A methionine lies among lysines, glutamates and a few aromatic rings on the helical face of bacterial long-chain fatty aldehyde decarbonylase, the target of this nanobody. All structures and binding effects here come from prediction, with nothing measured at the bench.

Target: MNALVQQDWQSFLDEVTASESKHYLWLRSLSYLEYIGYRKMVKALGYDNVNKGVYHHLTDEIQHSYMLRELAEKNFGRQKAESFSQEYQDIAEDYFQKIDGEIDAWVQKSNGAENPLYCYLLTSFIVEKRAMSVYPHYYSRLSEAPSKIIIQKIIKDESEHLSYLEGKMPLVPGFSEGQADALLAFESECFSEYLRRMQACFHRACAA

Starting nanobody: EVQLVESGGGLVQAGGSLRLSCVASGITIEDNAMAWYRQPPGNERDWVATIVSDLKLYADSVKGRFTVSRDNAKNTLYLQMNSLEPEDTATYYCWDYIHSIWGQGTLVTVSS

Structure prediction before any mutation:
Amino acid sequence: MNALVQQDWQSFLDEVTASESKHYLWLRSLSYLEYIGYRKMVKALGYDNVNKGVYHHLTDEIQHSYMLRELAEKNFGRQKAESFSQEYQDIAEDYFQKIDGEIDAWVQKSNGAENPLYCYLLTSFIVEKRAMSVYPHYYSRLSEAPSKIIIQKIIKDESEHLSYLEGKMPLVPGFSEGQADALLAFESECFSEYLRRMQACFHRACAA
Amino acid sequence: EVQLVESGGGLVQAGGSLRLSCVASGITIEDNAMAWYRQPPGNERDWVATIVSDLKLYADSVKGRFTVSRDNAKNTLYLQMNSLEPEDTATYYCWDYIHSIWGQGTLVTVSS
């Protein structure tokens, strides 16, 4: 499964970066994924559970969303294909909903009750490992200037977030190396579906 | 099958230098984003450096002292570590972003 996802991933990146309209939509979809991450953290944790480290993480998520959206518009202008914004946003929401559902169920079972902090830690860990596959390989398709600077900043921020999250995983009751592998495999299936749906969505949006 | 094998660790005095290697098989490192992480004894695994395309990124604690590089002909990732400090003592791991695979690590001990 991972080998197939990686081969499709390389082709997907080549395709979207070769077309201005698809590249625009790709940046908008990345921006929206960052926005979802921010929104879910805010909803899940509540004011009293947001310590300084979590505040920094939240700030980075919304900043990444803003920077990617601005990059799309600065590099390509608003594209006609943006009329399909609901479809790619629904695809992104479904990806997160599946991951949230799996993690929520696991935390309730393992912990005996809901725990927003454990859900935040696991969700962020899983999604940020994916981001560390996405952003560096997207960076490698970029040739110049503000895109490289922005994506470079995101890669650095996500690398630091992942280090923090790795260090917090032992705090999650019942978490083990085997559970990490299972969650990562589940996410890989969700991401494979996400890519197939996004490719079709972008193709339809840009064919008009 | 993807495998990453780190080597080059050992005991070194503060101020010294060491070069770590990570030999990859089952992937072509030229096409992949790669990283170095380290785990100090009794602590969590910390990001050290990332290499992708023409980009080299470093954690603030090692910037200016460490250099990540690769030799595509040997399919090998390197970490050149200069001006080593006791705080650099750790097991060093290479990491492949696409497969999310770690090597087994190589221990670096920096004595005072």
């Amino acid at each position: 499964m991972n080998a197939l996802v990686q081969q499709d991933w390389q082709s997907f990146l080549d395709e979207v970066t070769a077309s201005e309209s698809k590249h625009y939509l790709w940046l908008r979809s990345l921006s929206y994924l960052e926005y979802i991450g921010y929104r879910k953290m805010v909803k899940a944790l509540g004011y009293d559970n947001v310590n300084k480290g979590v505040y920094h993480h939240l700030t980075d998520e919304i900043q990444h969303s803003y920077m990617l959206r601005e990059l799309a518009e600065k590099n390509f202008g608003r594209q006609k294909a943006e009329s399909f914004s609901q479809e790619y946003q629904d695809i992104a929401e479904d990806y997160f909903q599946k991951i949230d559902g799996e993690i929520d169920a696991w935390v309730q079972k393992s912990n005996g009750a809901e725990n927003p902090l454990y859900c935040y830690l696991l969700t962020s860990f899983i999604v940020e490992k994916r981001a560390m596959s996405v952003y560096p390989h997207y960076y490698s398709r970029l040739s110049e200037a503000p895109s490289k600077i922005i994506i470079q900043k995101i890669i650095k921020d996500e690398s630091e977030h992942l280090s923090y999250l790795e260090g917090k995983m032992p705090l999650v009751p019942g978490f083990s190396e085997g559970q990490a592998d299972a969650l990562l495999a589940f996410e890989s299936e969700c991401f494979s579906e996400y890519l197939r749906r996004m490719q079709a969505c972008f193709h339809r949006a840009c064919a008009a | 099958e993807v495998q990453l094998v780190e080597s080059g660790g050992g005991l070194v005095q503060a101020g010294g230098s060491l070069r770590l290697s990570c030999v990859a098989s089952g992937i072509t490192i030229e096409d992949n984003a790669m990283a170095w992480y380290r785990q100090p004894p009794g602590n969590e695994r910390d990001w050290v450096a990332t290499i992708v395309s023409d980009l080299k990124l470093y954690a603030d604690s090692v910037k200016g002292r460490f250099t990540v590089s690769r030799d595509n002909a040997k399919n090998t990732l390197y970490l050149q570590m200069n001006s080593l400090e006791p705080e650099d003592t750790a097991t060093y791991y290479c990491w492949d972003y696409i497969h999310s695979i770690w090597g087994q690590g190589t221990l670096v001990t920096v004595s005072s």

Numbering is sequential along each chain, rather than by an antibody scheme. Mutations are always in the binder, and each trial is compared with the parent sequence, meaning the best design so far.

D31N/S100A is predicted to weaken binding. Binder Asp31 in CDR1 only grazes target Gln10 and His137, while Ser100 in CDR3 brushes target Lys129. The mutant cannot be placed reliably, which such marginal contacts do not explain.

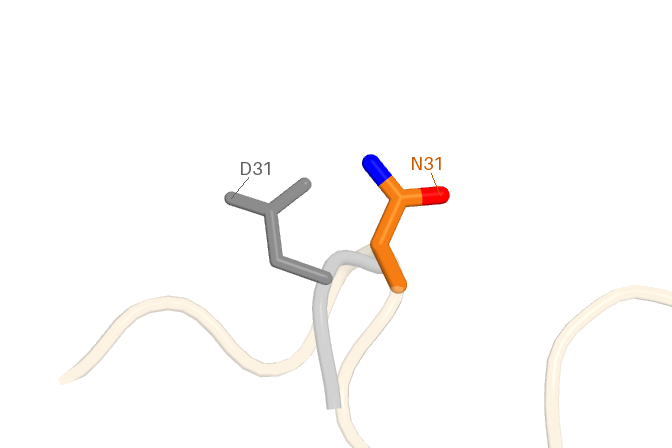
D31N, with the old side chain gray and the new one orange; target residues would be blue, but none is close enough to draw. Dashes in these pictures mark polar contacts in a single prediction; a bond that most other predictions lack is treated as absent in the text.

With D54N/L55F in CDR2, predicted binding worsens. Binder Asp54 forms a salt bridge with target Lys148, and Leu55 rests against target Tyr139 and Gln152. Losing the charge or introducing the ring could each account for the uncertain docking.

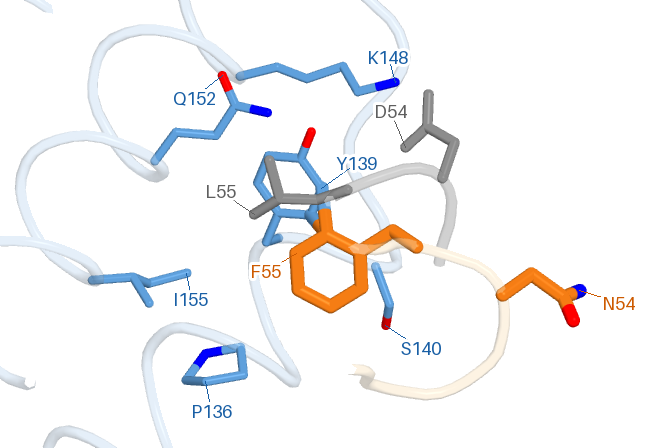
D54N/L55F with target Pro136, Tyr139, Ser140, Lys148, Gln152 and Ile155.

When L55M/L57Y is modeled, the complex is destabilized. The two binder leucines together cover target Tyr139, Gln152, Ile155 and Lys156. Flexible methionine and bulky tyrosine yield no dependable pose, perhaps because one or both fit that surface less well.

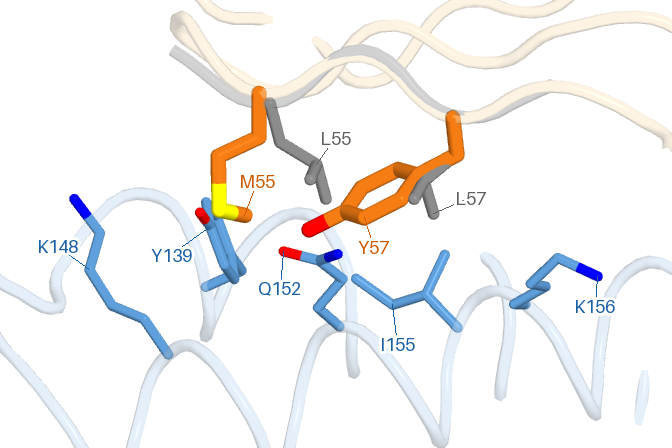
L55M/L57Y overlaid on the parent pose, with target Tyr139, Gln152, Ile155 and Lys156.

S53Y weakens predicted binding. Binder Ser53 in CDR2 sits against target Tyr139 and Ser140, and the mutant has no clear placement. In this parent's orientation, there may be too little room for a ring.

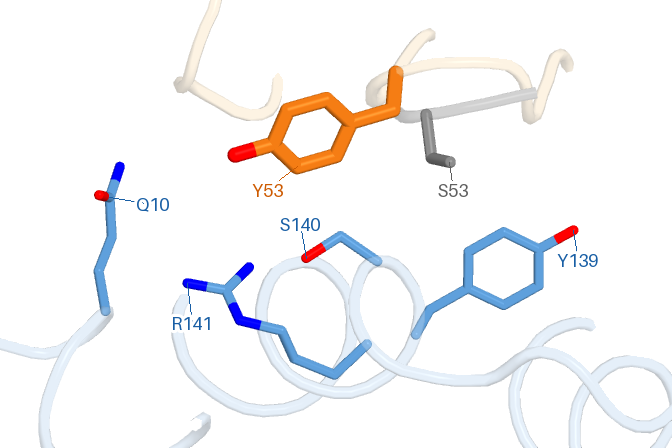
S53Y with target Gln10, Tyr139, Ser140 and Arg141.

For Y58R, computed binding worsens. Binder Tyr58 in CDR2 only skims target Lys156. Arginine might repel that lysine or remove support the ring gives the loop, but no reliable complex emerges to tell us.

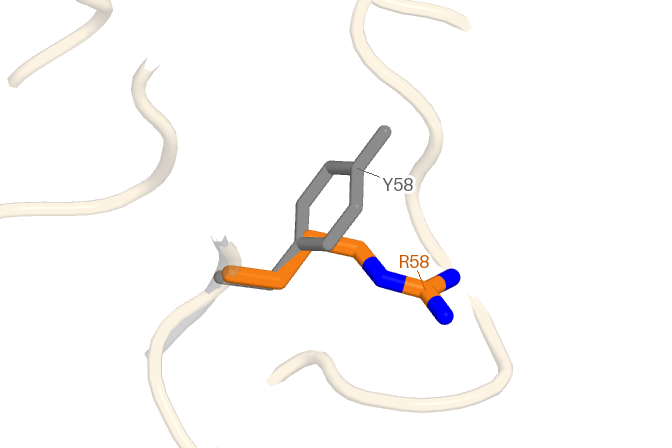
Y58R, with no target residue near enough to draw.

Modeling Y97Q stabilizes the complex. Binder Tyr97 in CDR3 lies against target Met132 and Pro136. Glutamine keeps the Met132 contact and hydrogen bonds with target Lys129, using both its own backbone and the lysine's.

The nanobody also shifts. Binder Asp96 gains a backbone hydrogen bond to target Lys129, Trp95 a hydrogen bond to target Glu166, and Glu44 a salt bridge to target Lys168, while binder Ala33, Glu44 and Ser53 give up some packing. The slimmer, polar side chain probably lets CDR3 settle against the helix. Y97Q joins the parent sequence.

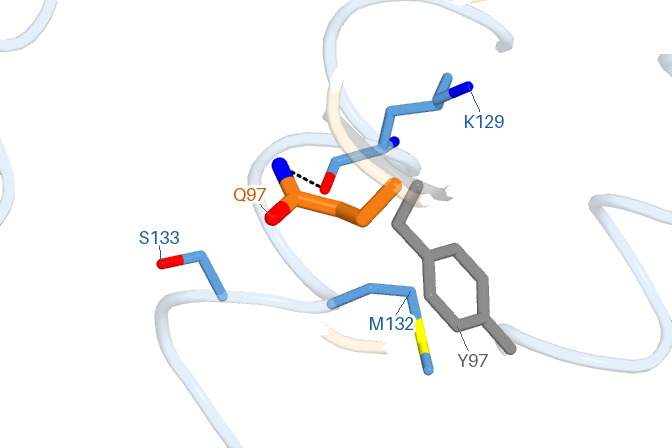
Y97Q, with the old binder overlaid on the new pose, beside target Lys129, Met132 and Ser133.

L57N is predicted to weaken binding sharply. Binder Leu57 now contacts target Gln152 and Ile155, and asparagine leaves the docking unresolved. A short polar amide is probably a poor partner for the isoleucine's hydrocarbon surface.

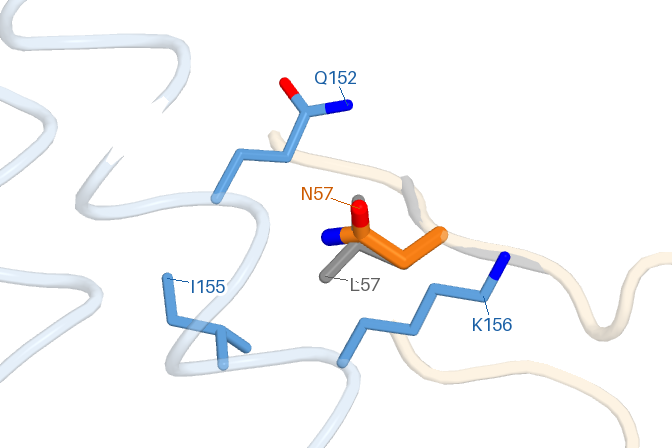
L57N overlaid on the parent pose, with target Gln152, Ile155 and Lys156.

With Y58K/I101T, predicted binding gets much worse. Binder Tyr58 is still at the edge of target Lys156, and Ile101 in CDR3 leans on target Glu177. No convincing pose remains. A positive charge at 58 again accompanies a loss, though the smaller, polar threonine could also be responsible.

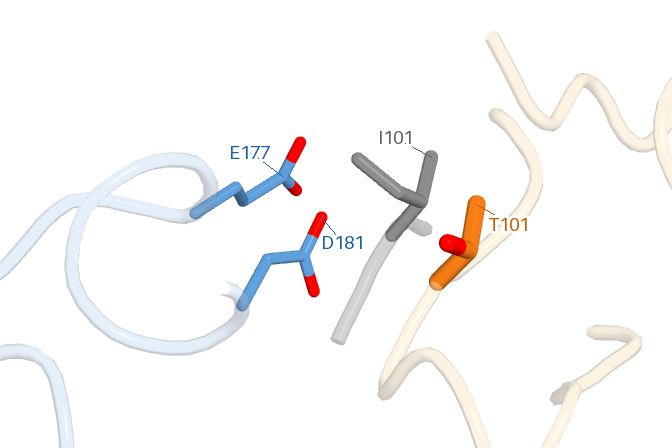
I101T overlaid on the parent pose, with target Glu177 and Asp181.

When L55E is modeled, the complex is strongly destabilized. Binder Leu55 nestles against target Tyr139 and Ile155 in this parent. Glutamate gives no trustworthy placement, plausibly because covering that greasy patch would cost its charge too much contact with water.

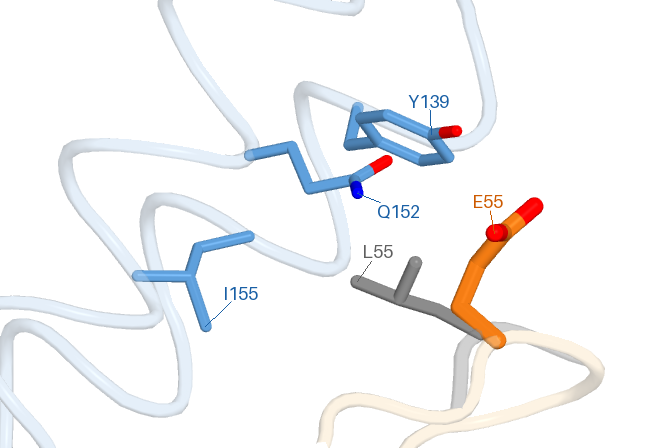
L55E overlaid on the parent pose, with target Tyr139, Gln152 and Ile155.

L57F/D96S greatly weakens predicted binding, leaving the orientation uncertain. Binder Leu57 meets target Gln152 and Ile155, while Asp96 bonds to target Lys129 through its backbone. Serine could in principle keep that bond, so I suspect the ring's shape, although the two mutations cannot be separated.

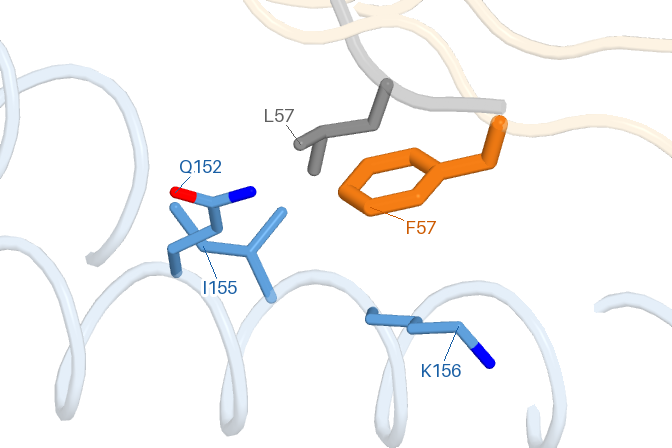
L57F with target Gln152, Ile155 and Lys156.

For D96V/S100R, computed binding is far worse. Besides the backbone bond from binder Asp96 to target Lys129, this puts at risk binder Ser100, which now touches target Phe125 and hydrogen bonds to the Glu177 backbone and to Asp181. The mutant finds no settled position. Arginine may be too long for that spot, though valine's part is unknown.

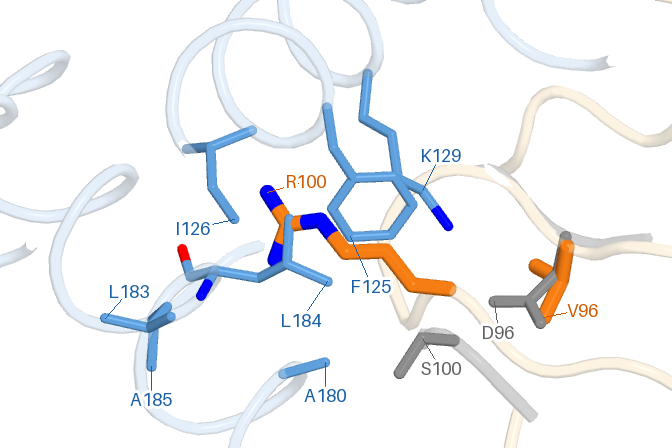
D96V/S100R overlaid on the parent pose, with target Phe125, Ile126, Lys129, Ala180 and Leu184.

Modeling L55N destabilizes the complex severely. The binder leucine's contacts with target Tyr139 and Ile155 give way to uncertain docking. Asparagine is neutral, so the trouble with glutamate was probably more than charge: both remove a fitted nonpolar side chain.

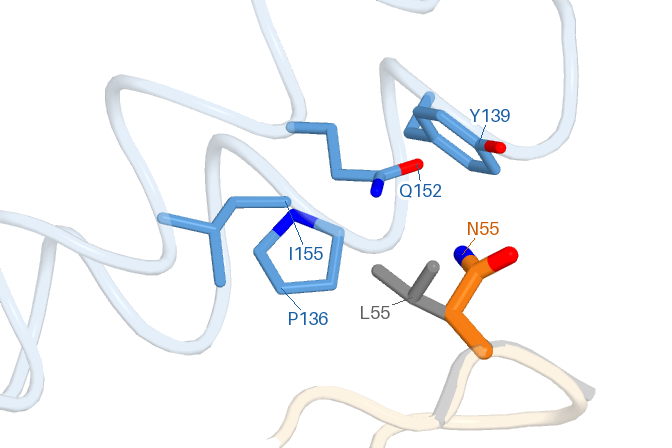
L55N overlaid on the parent pose, with target Pro136, Tyr139, Gln152 and Ile155.

L55I/H99F is expected to weaken binding greatly, and no credible pose is found. Isoleucine stays nonpolar but branches earlier than binder Leu55, which may spoil the fit to target Tyr139 and Ile155. Alternatively, phenylalanine may suit the charged surroundings of binder His99 poorly, since that CDR3 residue touches target Asp181 and makes a backbone bond to Lys129.

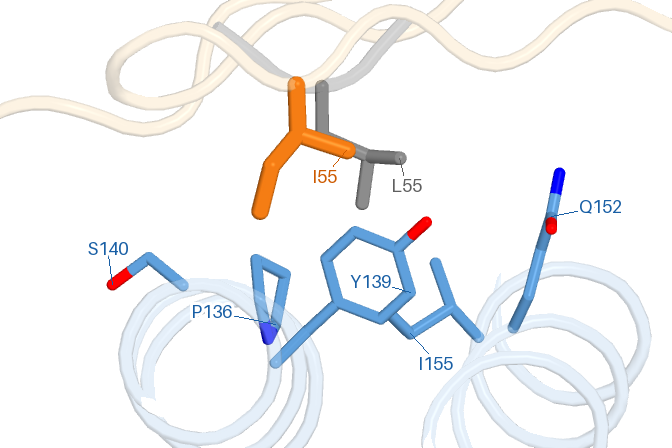
L55I with target Pro136, Tyr139, Ser140, Gln152 and Ile155.

With S53Y/S100A, predicted binding improves greatly. Binder Ser53 has had no steady contact since the shift, whereas tyrosine reaches target Pro136, His137 and Ser140 and hydrogen bonds to His137. Binder Ala100 loses serine's bond to the target Glu177 backbone and its Phe125 contact, but touches Ala180 and keeps the backbone bond to Asp181. Binder Ala33 and Glu44 also pick up packing on target Met132 and Gly167, respectively.

Both mutations appeared in losing trials before Y97Q, so the shifted pose may be what makes them useful. Neither can take sole credit, and both enter the parent sequence.

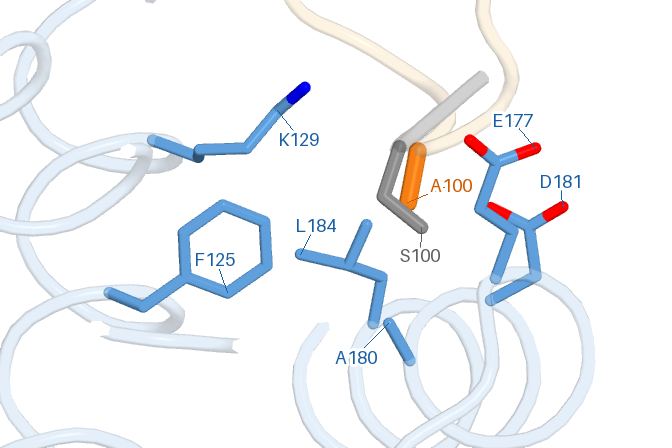
S100A with target Phe125, Lys129, Glu177, Ala180, Asp181 and Leu184.

When I98A/H99N is modeled, the complex is heavily destabilized. Binder Ile98 in CDR3 makes only glancing contact with target Lys129 and Leu184, and His99 bonds to Lys129 through its backbone. These contacts do not readily explain why the mutant cannot be placed, though the loop's shape may change.

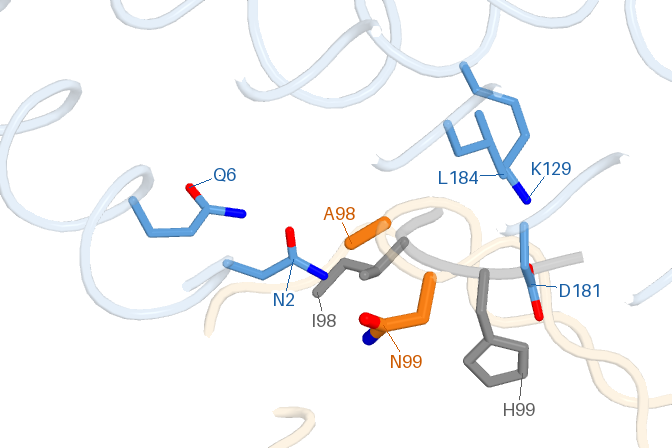
I98A/H99N overlaid on the parent pose, with target Gln6, Lys129, Asp181 and Leu184.

D96I/I98A strengthens predicted binding. Binder Ile96 keeps aspartate's backbone bond to target Lys129, and Ala98 stays peripheral, near target Asp181 and Leu184. The gains lie elsewhere: binder His99 hydrogen bonds to target Asp181, Tyr37 bonds to the target Ser159 backbone, and Asp31 meets target Gln6. The packing just gained by binder Ala33 and Glu44 goes, as does the contact between binder Leu55 and target Ile155.

The benefit looks indirect, and both mutations are kept. Since Ala98 is tolerated here, H99N becomes the likelier culprit in the previous trial.

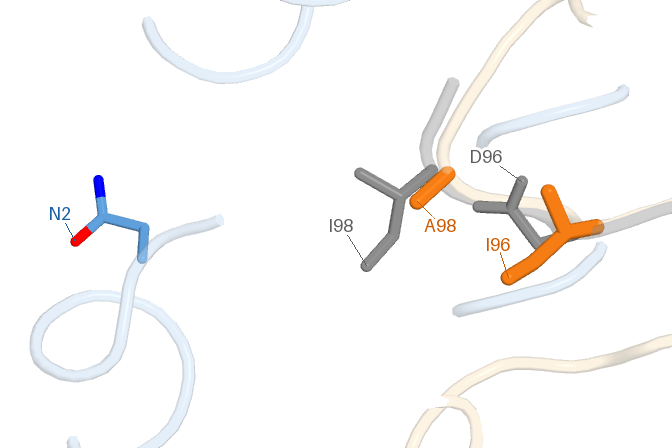
D96I/I98A with target Asn2.

The best design overall is S53Y/D96I/Y97Q/I98A/S100A, with a confidently modeled interface and far better predicted binding than the start.

Final nanobody: EVQLVESGGGLVQAGGSLRLSCVASGITIEDNAMAWYRQPPGNERDWVATIVYDLKLYADSVKGRFTVSRDNAKNTLYLQMNSLEPEDTATYYCWIQAHAIWGQGTLVTVSS

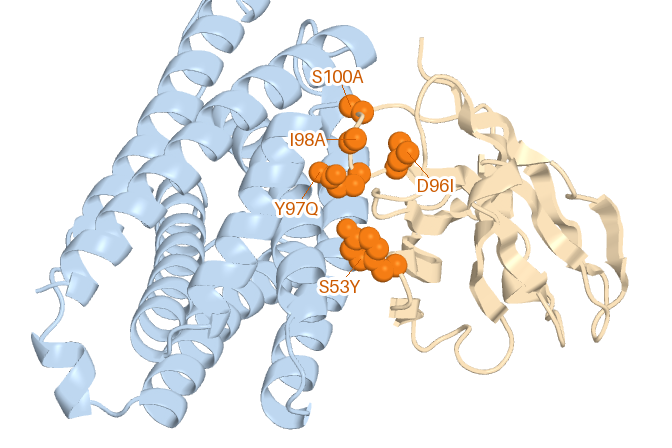
The whole final complex, with the target pale blue, the binder pale orange and the mutated side chains as orange spheres.

For this target, the predictions favor a CDR3 whose backbone hydrogen bonds to target Lys129, through binder positions 96, 97 and 99. Glutamine suits 97, beside target Met132, and 96 needs no negative charge. Histidine at 99 pairs with target Asp181, with a small residue at 100 against target Phe125 and Ala180. Binder Trp95 and Trp102 both bond to target Glu166.

In CDR2, they favor leucines at 55 and 57 over target Tyr139, Gln152, Ile155 and Lys156, plus tyrosine at 53 against target His137 once Gln97 is present. In the framework, binder Trp47 covers target Lys156, Ser159 and Glu160, and Asp60 makes a salt bridge with Lys156.

They disfavor polar replacements for either leucine and a positive charge at 58. Aromatics at 55 or 57, arginine at 100 and replacing His99 also look risky, though each was seen only alongside another mutation.